# Tuning a minibinder against a phage head-tail adapter

The target, a phage head-tail adapter protein from Ligilactobacillus: MEKRYSFGDFRIPVTFYGASEIDSPEPNATGQTELFSGLCFPYAPSSKDYTALSSAGIKRGVTIVIPDTRGEFVPDNSMTAVVDDYRYRGVEWNVIEVRPDFDNDRYITVVMGVVQ

The starting minibinder, 76 residues long: GRTLYPIIEAKIEEPPEYYRDADGRYYRVKSSFRYYNPDDDKEYYQLKLIEVDSVPAGAEIFDLAEYADQIVVVNQ

Computed backbone of the complex, before any changes:
Amino acid sequence: MEKRYSFGDFRIPVTFYGASEIDSPEPNATGQTELFSGLCFPYAPSSKDYTALSSAGIKRGVTIVIPDTRGEFVPDNSMTAVVDDYRYRGVEWNVIEVRPDFDNDRYITVVMGVVQ
Amino acid sequence: GRTLYPIIEAKIEEPPEYYRDADGRYYRVKSSFRYYNPDDDKEYYQLKLIEVDSVPAGAEIFDLAEYADQIVVVNQ
């Protein structure tokens, strides 16, 4: 009824990178730290997502959904992510907007884009 | 080497560290996070497992088939 996703829907690896204070085991090529590696459900941005992307001056985007970790990992606008799917790989996506699901508190939607 | 993203039910405070798959490959937990699934009212670990050539002597090794509800495999 209120269920929009199940375990089977989160099948695409995603890795988030950003600045870490001390406990980063594996920086990327730019010196950023792997903050989260897990599974997501990626899709083409909705019209609402494109409004957020357009406000940031961004034309190319992807939206992903990840499970809510109850605060263990919280994405934010300082981060980038790599999505390991043939449609989206090879791009370091910038986090543009993060939308937790306040009605169900179980999933986080992350709108991402590429500068120019 | 393979990377796996299994999901296991969180019946203990920490996930097991070493696993073996049906093909006899060994894996170590590289990272994990814990989440709640409202569909069945249970908590789970989502793990990132990396393939390793060997496991420390005396380490307990868990069978992926017994523990994992779902596995996504990513080749190098």
């Amino acid at each position: 009824m209120e269920k929009r996703y199940s375990f089977g829907d989160f099948r695409i690896p995603v890795t988030f990178y950003g600045a870490s204070e001390i406990d980063s085991p594996e920086p990327n090529a730019t010196g950023q730290t792997e903050l989260f590696s897990g599974l997501c459900f990626p899709y083409a941005p909705s019209s609402k997502d494109y409004t957020a992307l357009s406000s940031a001056g961004i034309k190319r985007g992807v939206t992903i959904v990840i499970p809510d970790t109850r605060g263990e990992f919280v994405p934010d606008n300082s981060m980038t992510a790599v999505v390991d799917d043939y449609r989206y790989r090879g791009v370091e996506w910038n986090v543009i907007e993060v939308r937790p699901d306040f009605d169900n508190d179980r999933y986080i939607t992350v709108v991402m884009g590429v500068v120019q | 080497g393979r990377t796996l993203y299994p999901i296991i039910e969180a019946k203990i405070e920490e996930p097991p560290e070493y696993y073996r798959d049906a093909d006899g490959r060994y894996y170590r937990v590289k990272s994990s996070f814990r989440y709640y699934n409202p569909d069945d009212d249970k908590e789970y670990y989502q793990l990132k497992l990396i393939e390793v050539d060997s496991v420390p002597a005396g380490a307990e090794i868990f069978d992926l088939a017994e523990y994992a509800d779902q596995i996504v495999v990513v080749n190098q």

The target site mixes hydrophobic residues (F7, P13, F36, L39, P67) with charged ones (R11, E34, R70, E72, R106), and the binder meets it mainly with its strands. All structures and binding outcomes here are computed rather than measured. Each round mutates the parent, the best design so far, and is compared with it.

## Round 1

Introducing F to R at position 33, Q to N at 46 and V to N at 74 sharply lowers the binder's predicted affinity. The original residues touch a largely hydrophobic surface, including target F36, L39 and P13. The more polar variant cannot be placed reliably, so no contacts are available to explain the loss. The parent stays.

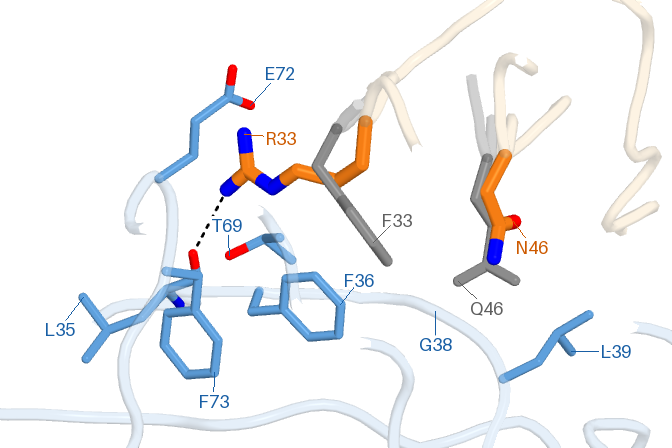
F to R at 33 and Q to N at 46, with old side chains gray, new ones orange and target residues, including F36 and L39, blue. The close-ups each come from a single predicted structure, whose polar contacts are dashed; the description keeps to bonds found in a majority of the models.

## Round 2

Together, I to L at position 7, Y to D at 36 and N to D at 37 are predicted to be binding-neutral. Binder L7 and D37 still touch target F7. Binder D36 gains salt bridges to target R70 and R106, perhaps offset by contacts lost with target S37 and P13. Nothing is kept.

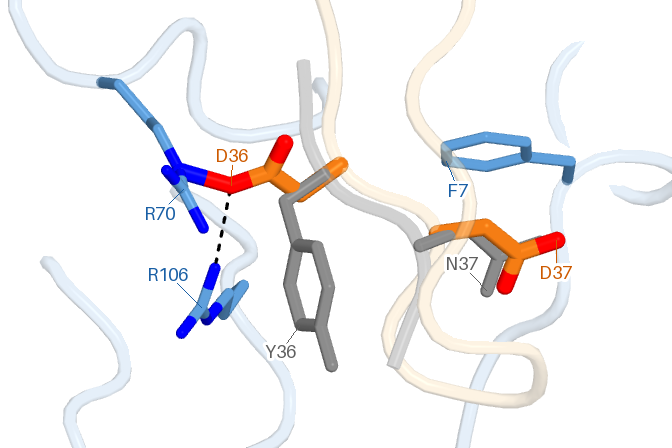
Y to D at 36 and N to D at 37, with target F7, R70 and R106.

## Round 3

The predicted effect of Q to V at position 46 and D to L at 69 is strongly beneficial. On strand 4, valine keeps the contact with target L39 and adds G38. On strand 5, leucine reaches target F7, where aspartate had no steady partner. Covering these nonpolar surfaces plausibly helps, though neither mutation is tested alone. Both carry forward.

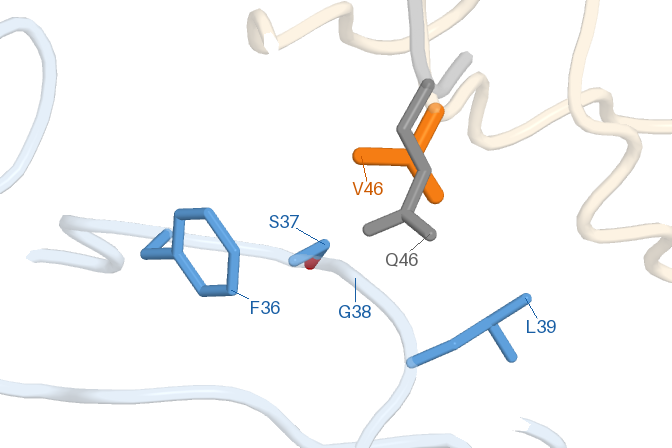
Q to V at 46, with target G38 and L39.

## Round 4

As a result of Y to I at position 35 and Q to M at 70, predicted affinity decreases. The strand 3 tyrosine touches target F7, F36, L39, P67 and T69 and hydrogen-bonds to the L39 backbone. Isoleucine reaches only F7 and P67. Binder position 70 trades a hydrogen bond to the target F10 backbone for contact with R11. The parent stays.

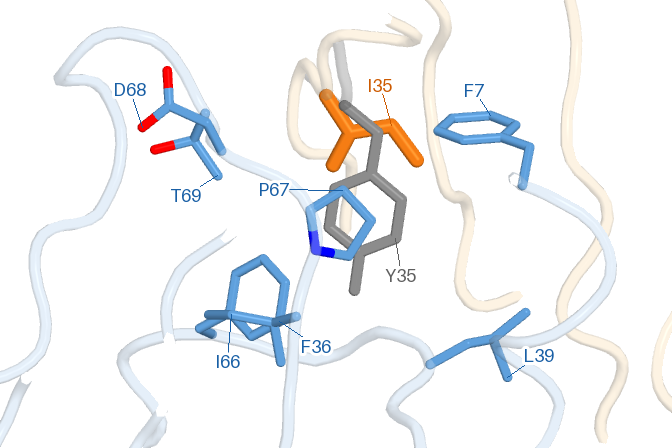
Y to I at 35, with target F7, L39 and P67.

## Round 5

Predicted binding, given Y to W at position 35 and L to Y at 69, drops steeply. Binder Y69 still meets target F7. Tryptophan touches target F7, F10 and P67 but loses F36, T69 and the hydrogen bond to L39, suggesting that bulk cannot replace tyrosine's fit. Neither is kept.

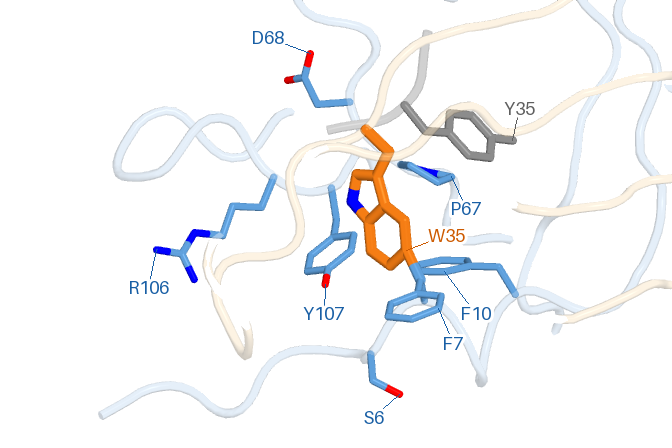
Y to W at 35, with target F7, F10 and P67.

## Round 6

When Y to I at position 35, S to E at 54 and A to E at 57 enter the parent, predicted binding weakens. The two loop positions have no steady target contact before or after. Suspicion falls on isoleucine, which again lacks tyrosine's reach and hydroxyl. The parent stays.

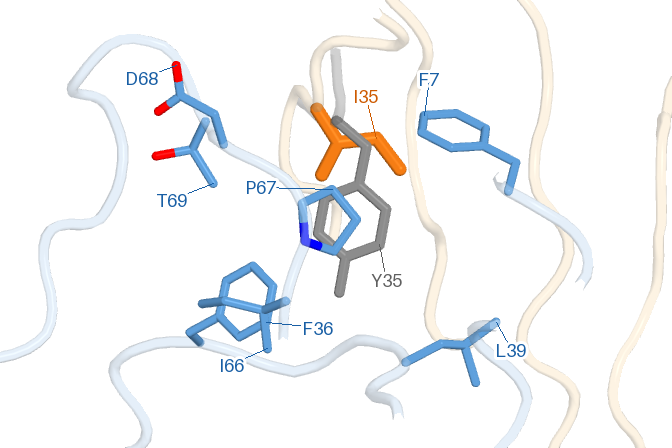
Y to I at 35, with target F36, L39 and P67.

## Round 7

Introducing Y to D at position 36, N to D at 37 and V to F at 46 greatly lowers predicted affinity. Binder D37 pairs with target R106, but position 36 lets go of target D68 and R70. Phenylalanine meets target F7 and P67 instead of G38 and L39. The aspartates were tolerated on an earlier parent, so the ring's size may be the problem. None is kept.

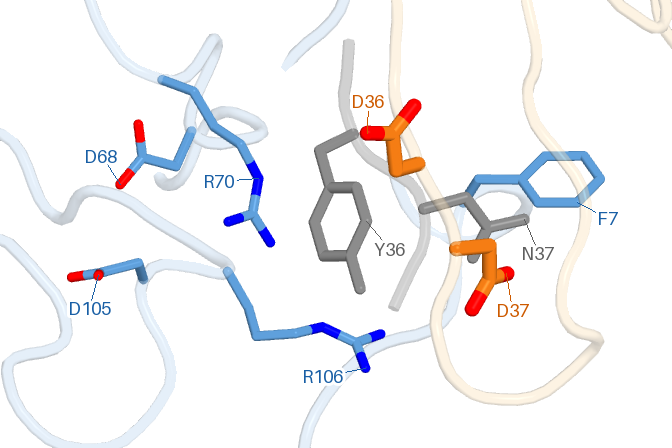
Y to D at 36 and N to D at 37, with target D68, R70 and R106.

## Round 8

Combining E to P at position 9, E to D at 43 and Q to M at 70 is a predicted gain for binding. Position 9 has no steady target partner. The shorter acid at 43 keeps its salt bridge to target R70, while methionine exchanges the hydrogen bond to target F10 for contact with R11. Binder R34 also gains a salt bridge to target E72, which may contribute. This becomes the parent.

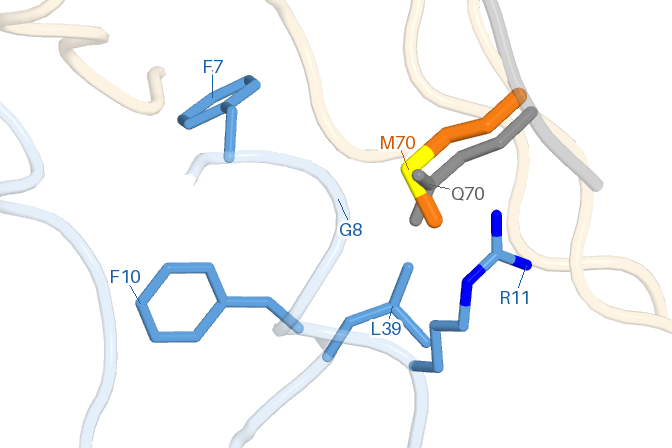
Q to M at 70, with target F10 and R11.

## Round 9

The expected effect of F to M at position 33, R to K at 34 and D to W at 43 is strongly detrimental. Methionine keeps target F36 but loses F73, and lysine only grazes target E72. Tryptophan lies against target R70 with no charge to offer. Losing both salt bridges probably matters. The parent stays.

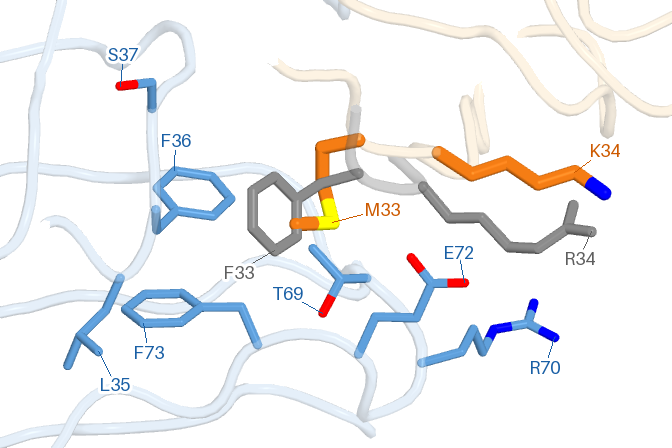
F to M at 33 and R to K at 34, with target F36, E72 and F73.

## Round 10

As a result of N to L at position 37, M to Y at 70 and V to I at 74, modelled affinity decreases. Leucine adds target P67, tyrosine leaves target R11 to hydrogen-bond with the F7 and F10 backbone, and isoleucine settles against target P13. Losses elsewhere may outweigh this: binder R34 loses its salt bridge, and binder Y35 loses target F7. None is kept.

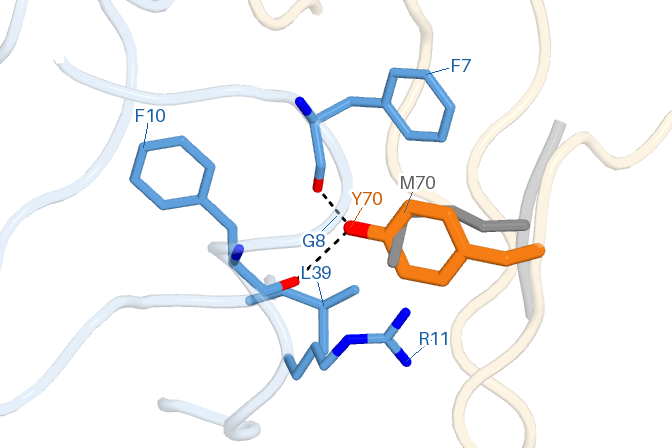
M to Y at 70, with target F7, F10 and R11.

## Round 11

Computed binding, given Y to I at position 35 and N to V at 37, drops. Valine preserves asparagine's contact with target F7, but isoleucine retains only target P67. The binder's R34 salt bridge also disappears. The parent stays.

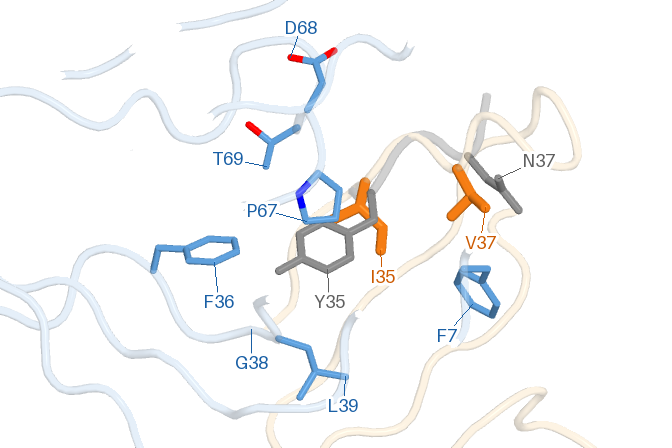
Y to I at 35 and N to V at 37, with target F7 and P67.

## Round 12

When R to N at position 25, F to Y at 33 and D to E at 43 are introduced, predicted binding is greatly weakened. Position 25 stays off the interface. Tyrosine leaves target E72 and F73 and hydrogen-bonds to the L39 backbone, while binder E43 and R34 both lose target R70. The new bond apparently cannot make up for this. None is kept.

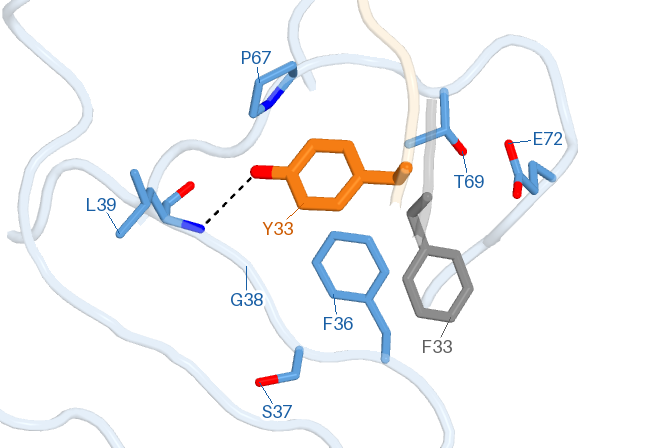
F to Y at 33, with target F36, L39 and E72.

## Round 13

Introducing D to P at position 43 and E to S at 60 lowers expected affinity. Loop position 60 has no steady partner either way. Proline removes the salt bridge to target R70 and may distort strand 4, and binder R34 loses its own bridge too. The parent stays.

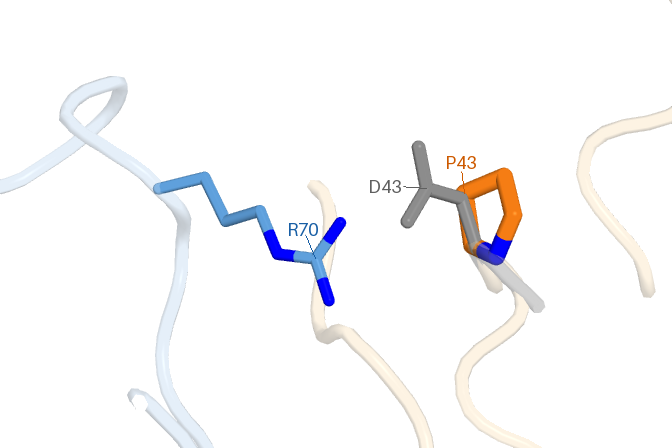
D to P at 43, with target R70.

## Round 14

Combining R to S at position 34, D to Y at 43 and M to Q at 70 is a large predicted loss for binding. The new side chains hydrogen-bond to target E72, R70 and R11, respectively. Neutral partners seem poor substitutes for the salt bridges at 34 and 43. None is kept.

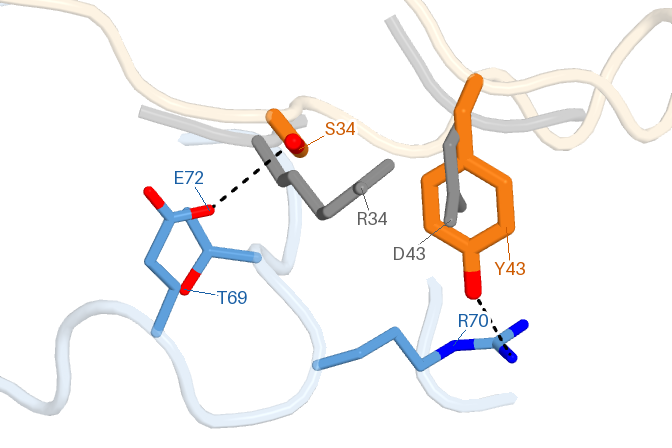
R to S at 34 and D to Y at 43, with target R70 and E72.

## Round 15

The modelled effect of F to V at position 33, Y to F at 35 and Y to Q at 36 is strongly detrimental. Valine loses target E72 and F73, phenylalanine has no hydroxyl for the target L39 backbone, and glutamine keeps target R70 but loses D68. Any of these could contribute. The parent stays.

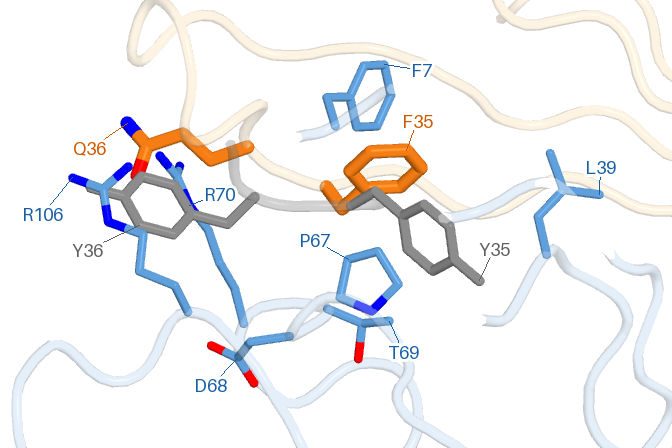
Y to F at 35 and Y to Q at 36, with target L39, D68 and R70.

## Round 16

After Y to H at position 5 and K to I at 30, predicted affinity holds. On strand 1, histidine loses target G38 but still covers P13 and L39, so a smaller ring seems sufficient. Position 30 makes no steady contact. The parent stays.

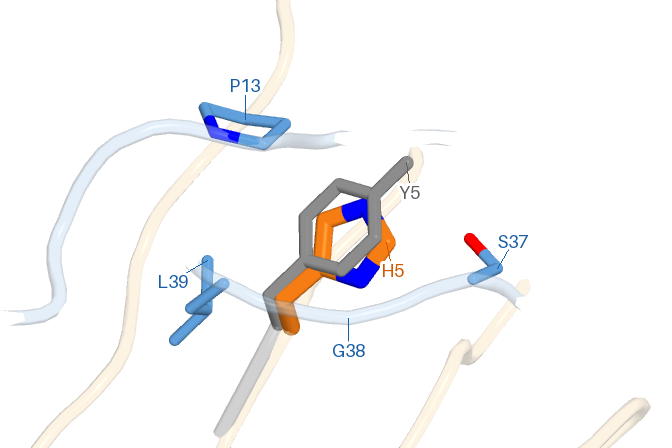
Y to H at 5, with target P13 and L39.

## Round 17

Predicted binding, given G to S at position 1, P to A at 6 and E to P at 14, rises. None of these positions steadily touches the target, so their contacts offer no explanation. Removing proline from strand 1 might regularize it. Elsewhere, binder Y5 gains contact with target S37, and binder D39 hydrogen-bonds to the target F7 backbone. All three carry forward.

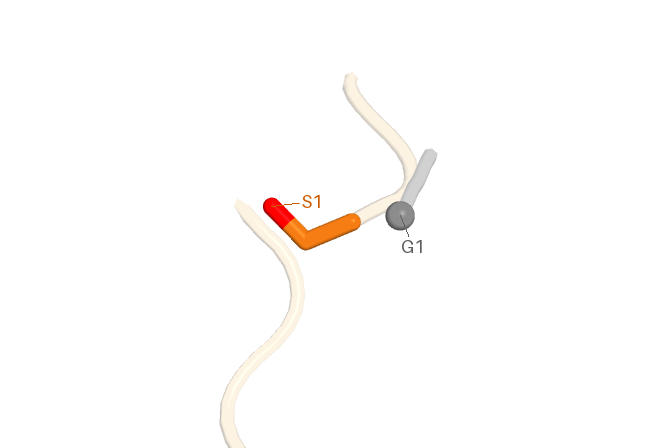
G to S at 1, with no target residue close enough to draw.

## Round 18

When K to H at position 30, P to R at 38 and V to D at 46 enter the parent, predicted binding weakens sharply. Position 30 stays peripheral. The loop arginine pairs with target D105 but loses Y107 and approaches the target's positive R4. Aspartate hydrogen-bonds to the target L39 backbone, yet puts a probably costly charge where valine made nonpolar contact. None is kept.

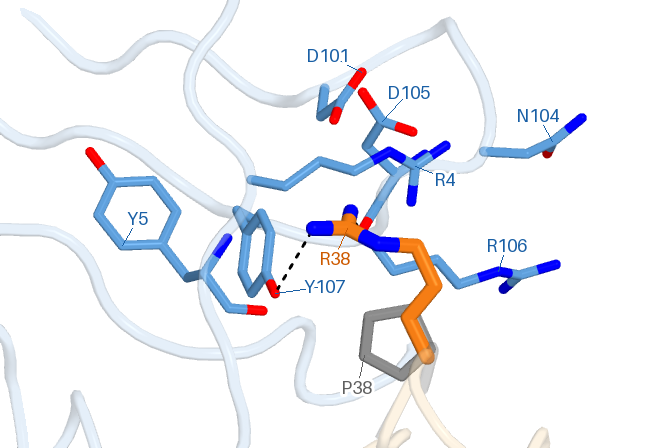
P to R at 38, with target R4, D105 and Y107.

## Round 19

Introducing N to D at position 37 and D to E at 43 lowers predicted affinity. Both keep their partners, target F7 and R70, respectively. However, binder R34 loses target R70 and its salt bridge to E72, hinting that the longer acid unsettles this charged cluster. The parent stays.

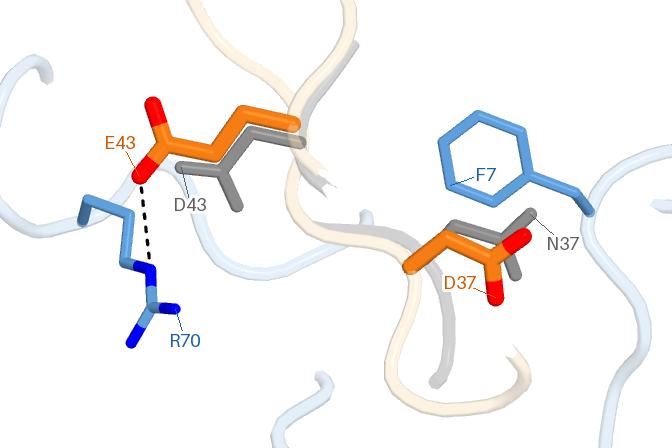
N to D at 37 and D to E at 43, with target F7 and R70.

## What this target wants

The best design comes from round 17, includes the mutations from rounds 3 and 8, and is predicted to bind far better than the start: SRTLYAIIPAKIEPPPEYYRDADGRYYRVKSSFRYYNPDDDKDYYVLKLIEVDSVPAGAEIFDLAEYALMIVVVNQ

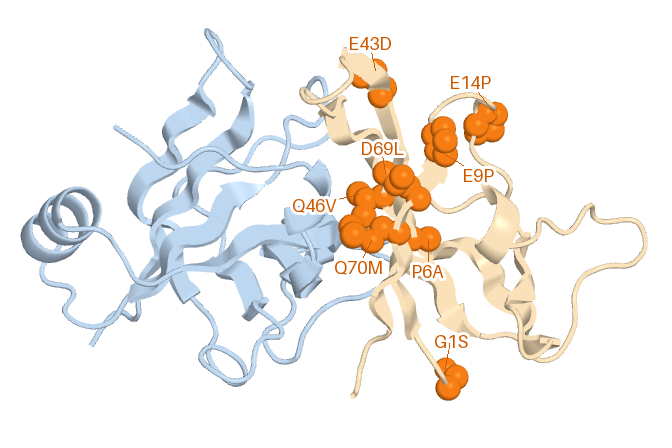
The final complex, with the target pale blue, the binder pale orange and mutated side chains as orange spheres.

The predictions favor tyrosine at binder position 35, spanning target F7, F36 and P67 while hydrogen-bonding to the L39 backbone. Every variant replacing it fares worse, though always alongside other mutations. They also favor nonpolar cover: phenylalanine at 33 for target F36 and F73, compact valine at 46 for target G38 and L39, leucine at 69 for target F7 and methionine at 70 for target R11.

For target E72 and R70, the predictions favor complementary charges, arginine at 34 and aspartate at 43, with binder Y36 pairing its backbone with target D68. They disfavor designs that neutralize those charges, put a bulky or charged residue at 46, or bring positive charge near target R4, even when new hydrogen bonds appear in exchange.